The target is an RNase III domain-containing protein, and the sequence used here may be a single domain of it. The binding site pairs a stretch near its N-terminus with a histidine- and proline-bearing patch further along the chain.

Target sequence: MRGQQVMERIIQRKFRNPKLLEEALIAAGADVEPPKNNKKRQGNKRLALIGDAVLRLTLVDDGILLGKTTGQCQSICSAEASNAALFQIEEQHHLAPFIQTSPAQKGHVSPITGATTVEALVGAVWLDCGRNYAHVHEIIHGLGVGESLLNDRNHTYGPQVPHEEQSRVEAGSHALT

The starting design is a helical minibinder of 63 residues: MSRAERELTEMAKSRAGRRELFRMLTSALRALGFSPRERFAFYRQYRRMNLSEKVAYVLIIAA

The binder's third helix lies against target E91, H94, P97 and F98, and its fourth reaches target R9, I10 and H94. Target R2 meets the third helix and the loop before it. All structures and outcomes below are computed predictions about this interface, and none has been measured. Mutations always refer to the binder, and each variant is compared with the incumbent, the best design so far.

The first variant is L32Q+F34H. L32, in helix 2, grazes target R2 and V6, while F34, in the following loop, rests against R2. In silico, the pair should lower affinity sharply. No reliable binding pose emerges. Both mutations make nonpolar side chains more polar, which may weaken the cover over this end of the site, but their effects cannot be separated.

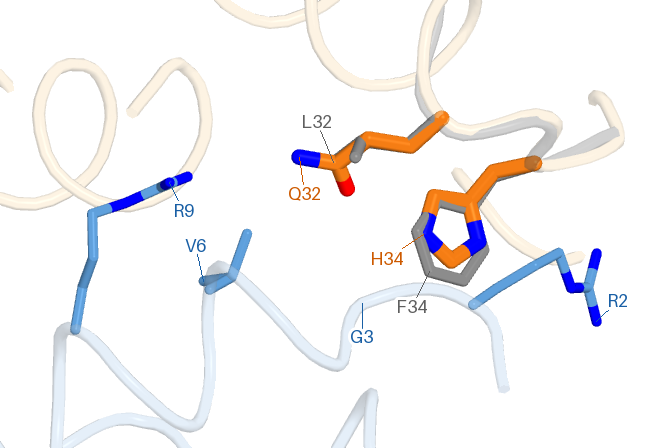
F34H and L32Q overlaid on the incumbent's pose near target R2, G3, V6 and R9, with old side chains gray, new ones orange and target residues blue. These views use one predicted model apiece and draw its polar contacts as dashes; the text follows the consensus of the predictions, so the two can differ.

L32Y+F34Y+E38K+R48E changes the same positions along with E38 and R48 in helix 3, which form salt bridges with target R2 and E91, respectively. The interface is plausibly far less stable, and the binder cannot be placed with confidence. The charge reversals would set like charges face to face, a likely penalty, although the tyrosines may also contribute.

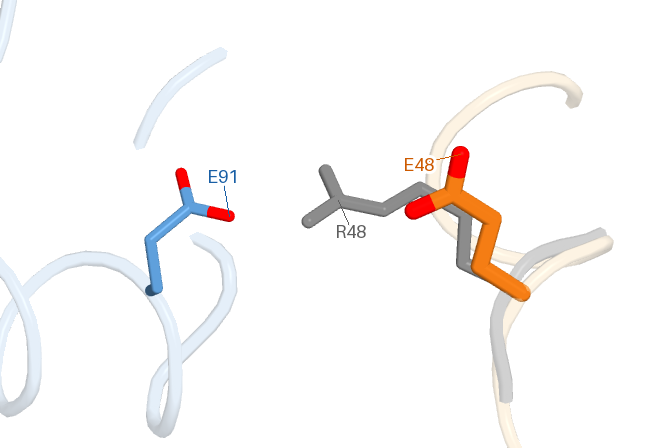
R48E and target E91, overlaid on the incumbent's pose.

F34Y+F42Y adds a hydroxyl to the ring beside target R2 and to the helix 3 ring that lies against target P97 and F98. Following these mutations, the complex is predicted to be much less stable. Its geometry is uncertain. A hydroxyl needs room and a hydrogen-bond partner, and either site might fail to provide them.

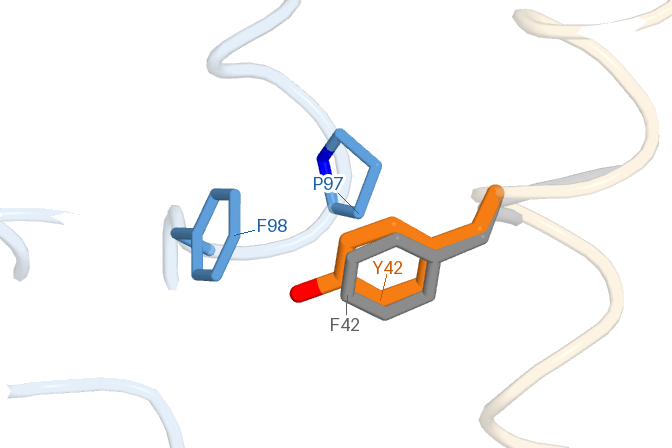
F42Y with target P97 and F98, overlaid on the incumbent's pose.

A12V enlarges a helix 1 residue that has no persistent contact with the target. When it is introduced into the incumbent, predicted binding declines steeply. No dependable pose is found, and the contacts offer no explanation.

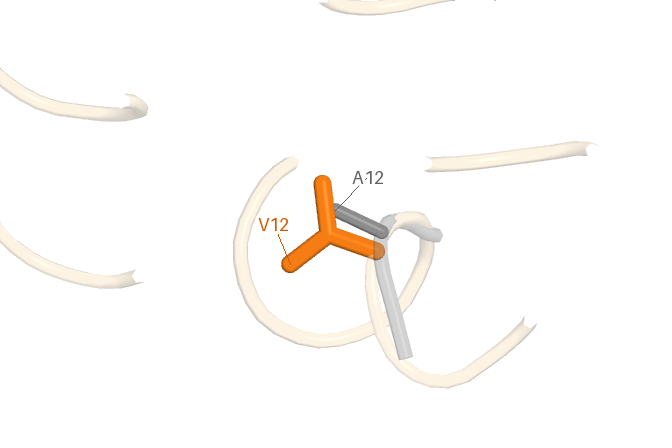
A12V overlaid on the incumbent's pose, with no target residue near enough to draw.

F34M replaces the ring against target R2 with a flexible, nonpolar chain. Modelled binding after this mutation is much weaker. The binder shifts, and M34 finds no lasting contact. Hydrophobicity alone seems insufficient here, perhaps because a flat phenyl ring supports an arginine better than methionine can.

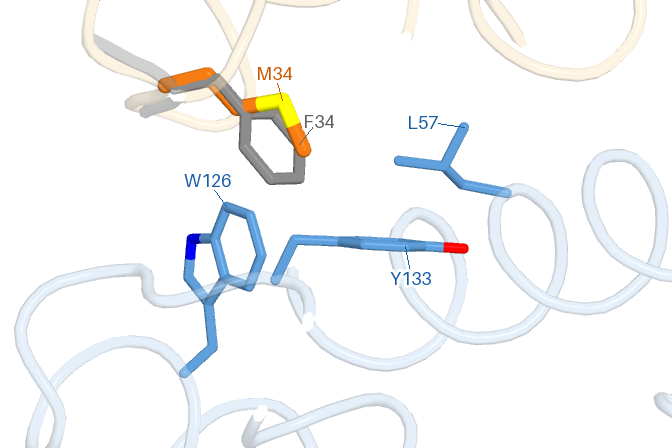
F34M with target L57, W126 and Y133, the incumbent overlaid on the variant's pose.

A12V+I60L combines the helix 1 valine with a mutation in helix 4, where I60 touches target R9 and I10 and makes a backbone hydrogen bond to R9. In silico, the combination should raise affinity. L60 keeps those contacts and also reaches target V6, while V12 stays off the target. Since A12V alone fares badly, the gain points to leucine, whose branch lies further from the backbone and may fit this nonpolar patch better. Both mutations pass into the new incumbent.

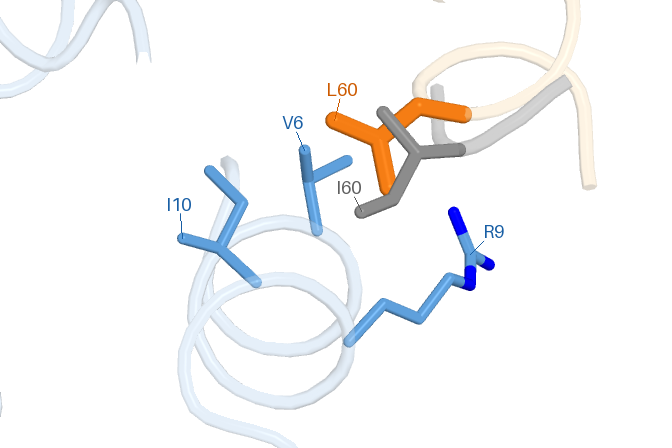
I60L with target V6, R9 and I10.

F34A+E38Q removes the ring that now touches target R2 and G3, and neutralizes the glutamate paired with R2. The interface is plausibly much less stable. No credible pose remains. R2 would lose both a surface to rest on and a countercharge, though the share of each is unknown.

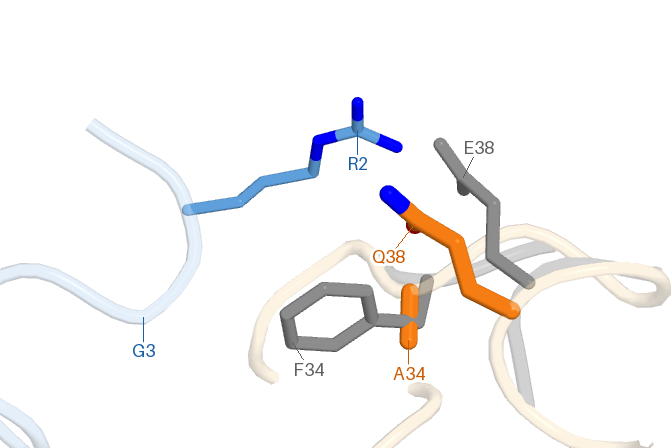
E38Q and F34A with target R2 and G3, overlaid on the incumbent's pose.

Q45E alters a helix 3 glutamine that hydrogen-bonds to target H94 and lies against H94 and P97. Following this mutation, the modelled complex is more stable. E45 makes the same contacts, so they do not explain the gain by themselves. A carboxylate may accept a stronger hydrogen bond from histidine, especially if the ring is partly protonated. The incumbent now carries E45.

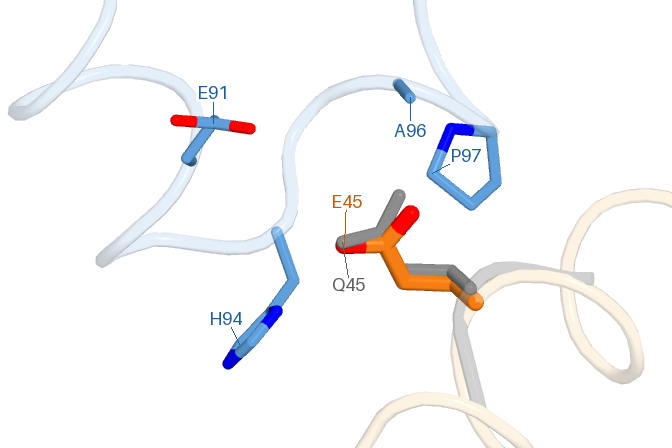
Q45E with target E91, H94, A96 and P97.

In S27A+F40R+A41K+A56R, only A41, in helix 3, starts with a steady target contact, against P97. The others sit in helices 2, 3 and 4. When the set is introduced, predicted binding improves. K41 retains the contact and adds a hydrogen bond to the backbone of P97, while the rest remain off the target. Lysine suits such a spot because its hydrocarbon stem can lie along proline while its amine reaches a carbonyl. That is a plausible source of the gain, but no variant isolates it, and the whole set is carried forward.

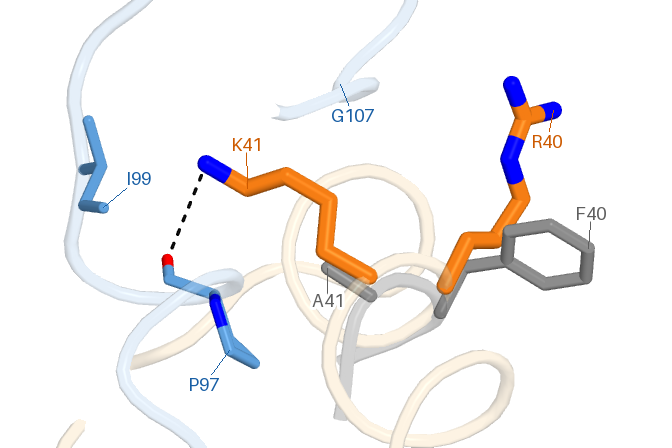
A41K and F40R with target P97, I99 and G107.

L60F puts an aromatic ring in place of the leucine that spans target V6, R9 and I10. Binding is expected to be far weaker afterward. F60 keeps its contact and backbone hydrogen bond with R9 but loses V6 and I10. The rigid ring probably cannot settle where the smaller, branched chain fits.

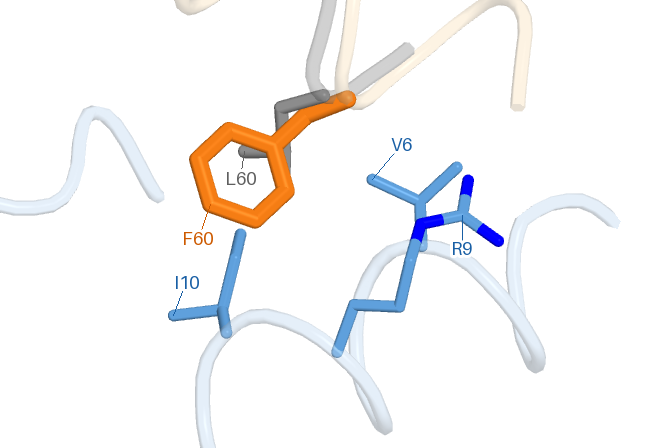
L60F with target V6, R9 and I10.

F42M exchanges the ring against target P97 and F98 for methionine. In silico, this should lower affinity. M42 touches the same residues, and binder E38 gains some packing with target R2, but K41 loses its hydrogen bond to P97 and L60 its contact with V6. Phenylalanine stacks well with proline and other aromatics, and may thereby hold the wider interface in register.

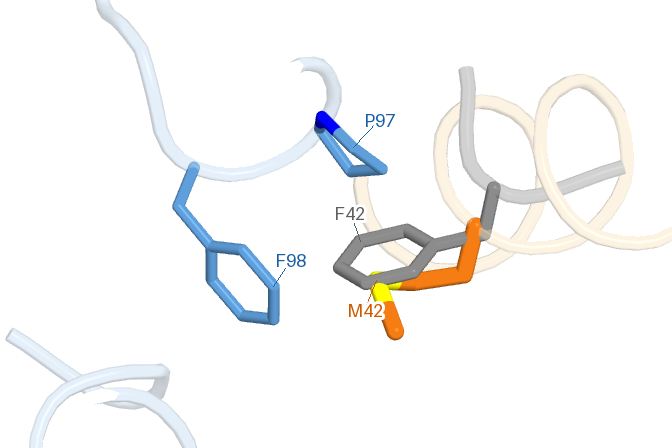
F42M with target P97 and F98.

I61E places a charge on a helix 4 residue that now rests against target V6. The resulting interface is plausibly far less stable. The binder adopts another pose, in which E61 hydrogen-bonds to target S110 and the backbone of I112, and touches P111 and I112. A carboxylate is probably costly to bury beside valine, and the new contacts do not appear to compensate.

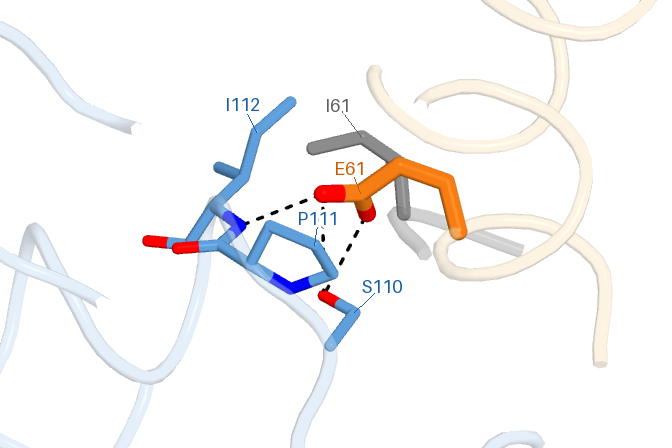
I61E with target S110, P111 and I112, the incumbent overlaid on the variant's pose.

R48F+I61R replaces both the salt-bridge partner of target E91 and the isoleucine against target V6. Following these mutations, the complex is computed to be much less stable. It has no well-defined pose. Losing the ion pair could be responsible, as could bringing a positive charge close to target V6 and R9.

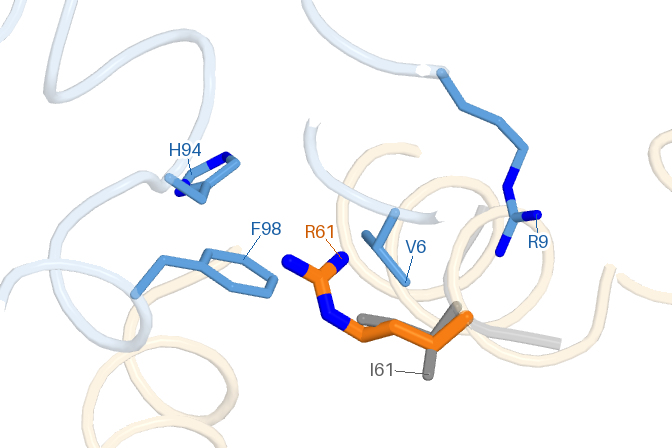
I61R with target V6, R9, H94 and F98, overlaid on the incumbent's pose.

M49T shortens a residue in the loop between helices 3 and 4 that lies against target H94. With this mutation in the incumbent, predicted binding declines. T49 still touches H94, and binder E53 gains a hydrogen bond to it, but I61 loses target V6. The longer methionine may cover the histidine better and help position helix 4.

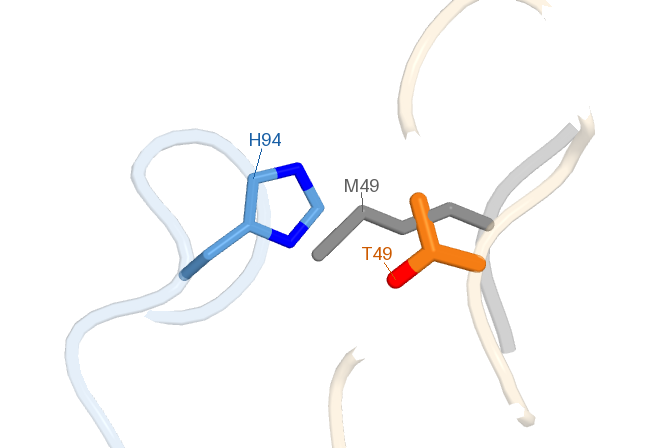
M49T with target H94.

E53D shortens an acidic helix 4 residue that only brushes target H94. Computed binding afterward is about the same. D53 is equally peripheral, which suggests that the reach of this side chain matters little. The incumbent keeps E53.

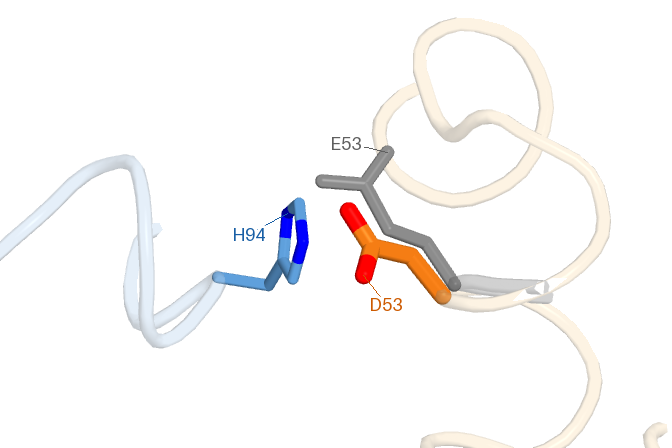
E53D with target H94.

L32M+K41R+E45S+I61V changes positions across the site. L32 skims target R2 and V6, K41 bonds to the backbone of P97, E45 bonds to H94, and I61 touches V6. In silico, the set should lower affinity. M32 and V61 both contact V6, and R41 hydrogen-bonds to the backbones of target A96, I99 and G107. However, S45 loses H94 and hardly reaches P97, while binder L60 loses V6. These losses may outweigh the new bonds, though no single mutation can be blamed.

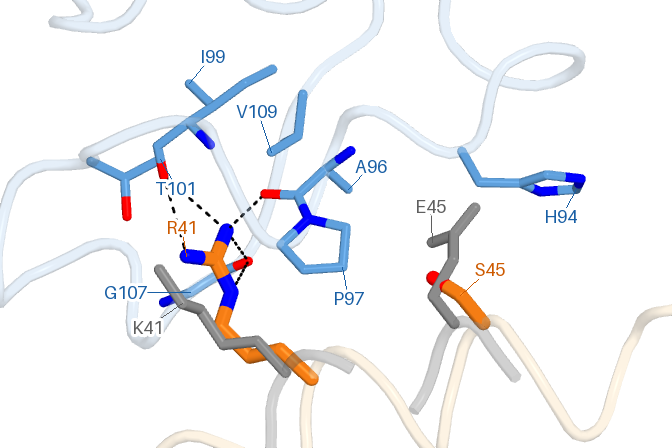
K41R and E45S with target H94, A96, P97, I99 and G107.

R15P+L32Q+E45Y+Y46G alters the lightly engaged L32, the H94 partner E45, and R15 and Y46, which have no regular target contact. The interface is plausibly less stable. Y45 keeps a hydrogen bond to target H94 and touches H94, A96 and P97. Q32 remains marginal, and binder E38 gains packing with target R2, but L60 loses its packing with target R9. Proline in helix 2 and glycine in helix 3 could loosen the fold, and the lost charge at position 45 may also matter.

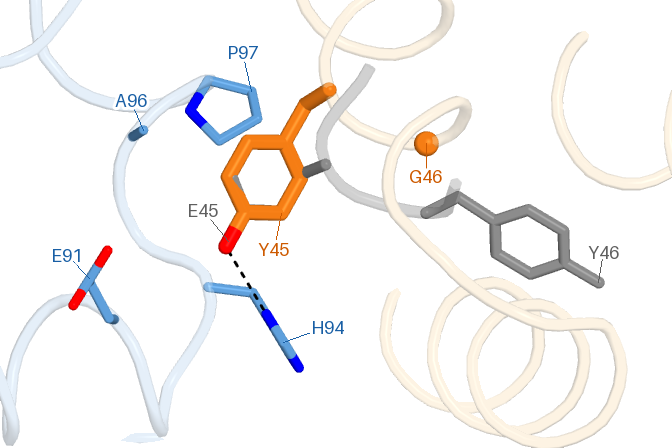
E45Y and Y46G with target E91, H94, A96 and P97.

G33Q+F34W+M49N+L60W changes the loop glycine at the edge of target R2, the ring against R2 and G3, the methionine on H94, and the leucine across V6, R9 and I10. Following these mutations, the complex is expected to be far less stable. The binder's placement is unresolved. Tryptophan may be too bulky at position 60, as phenylalanine seems to be, but the other mutations could also contribute.

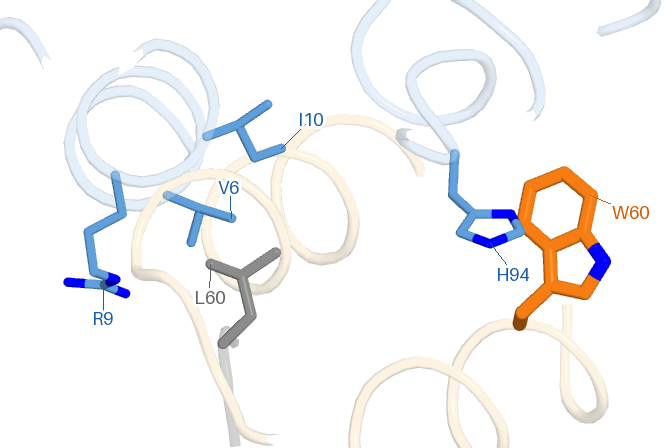
L60W with target V6, R9, I10 and H94, overlaid on the incumbent's pose.

L32R+F42R+L60R+A63R puts arginine in place of L32 near target R2 and V6, F42 against P97 and F98, L60 against V6, R9 and I10, and the terminal A63 against R9. When these enter the incumbent, predicted binding falls sharply. No trustworthy pose results. Together they probably disrupt nonpolar packing and repel the target's own arginines.

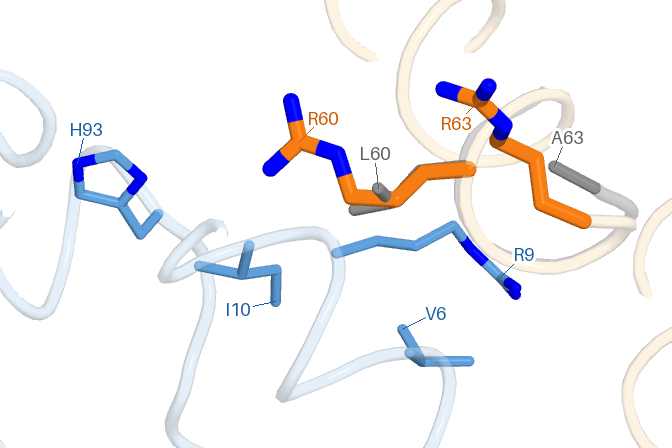
L60R and A63R with target V6, R9, I10 and H93, overlaid on the incumbent's pose.

The best design overall carries A12V+S27A+F40R+A41K+Q45E+A56R+I60L. It is predicted to bind far better than the starting design, with a confidently modelled interface.

Final sequence: MSRAERELTEMVKSRAGRRELFRMLTAALRALGFSPRERRKFYREYRRMNLSEKVRYVLLIAA

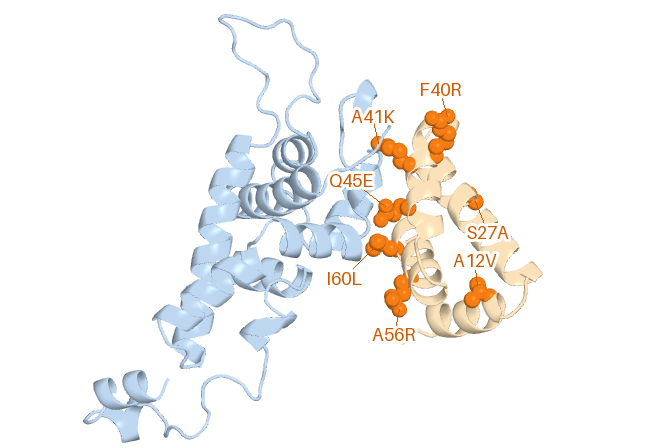
The final complex, with the target pale blue, the binder pale orange and side chains that differ from the start shown as orange spheres.

The predictions favor a binder that covers both parts of this site with closely fitted side chains. At the target's N-terminal end, they favor phenylalanine at binder position 34 against R2 and G3, leucine at 60 across V6, R9 and I10, and a nonpolar residue such as isoleucine at 61 against V6. On the other patch, they favor phenylalanine at 42 against P97 and F98, with methionine at 49 and glutamate at 45 around H94, which the unvaried binder Y57 also contacts.

The best design also pairs binder E38 with target R2 and binder R48 with target E91, and uses K41 to reach the backbone of target P97. These look worth keeping, although each is tested only alongside other mutations. Position 53 accepts either acidic residue. The predictions argue against methionine in place of either interface phenylalanine, aromatic bulk at 60, charge at 61, and like charges facing the target's arginines or E91. Added hydrogen bonds bring no predicted benefit in the variants that also give up contact with target V6.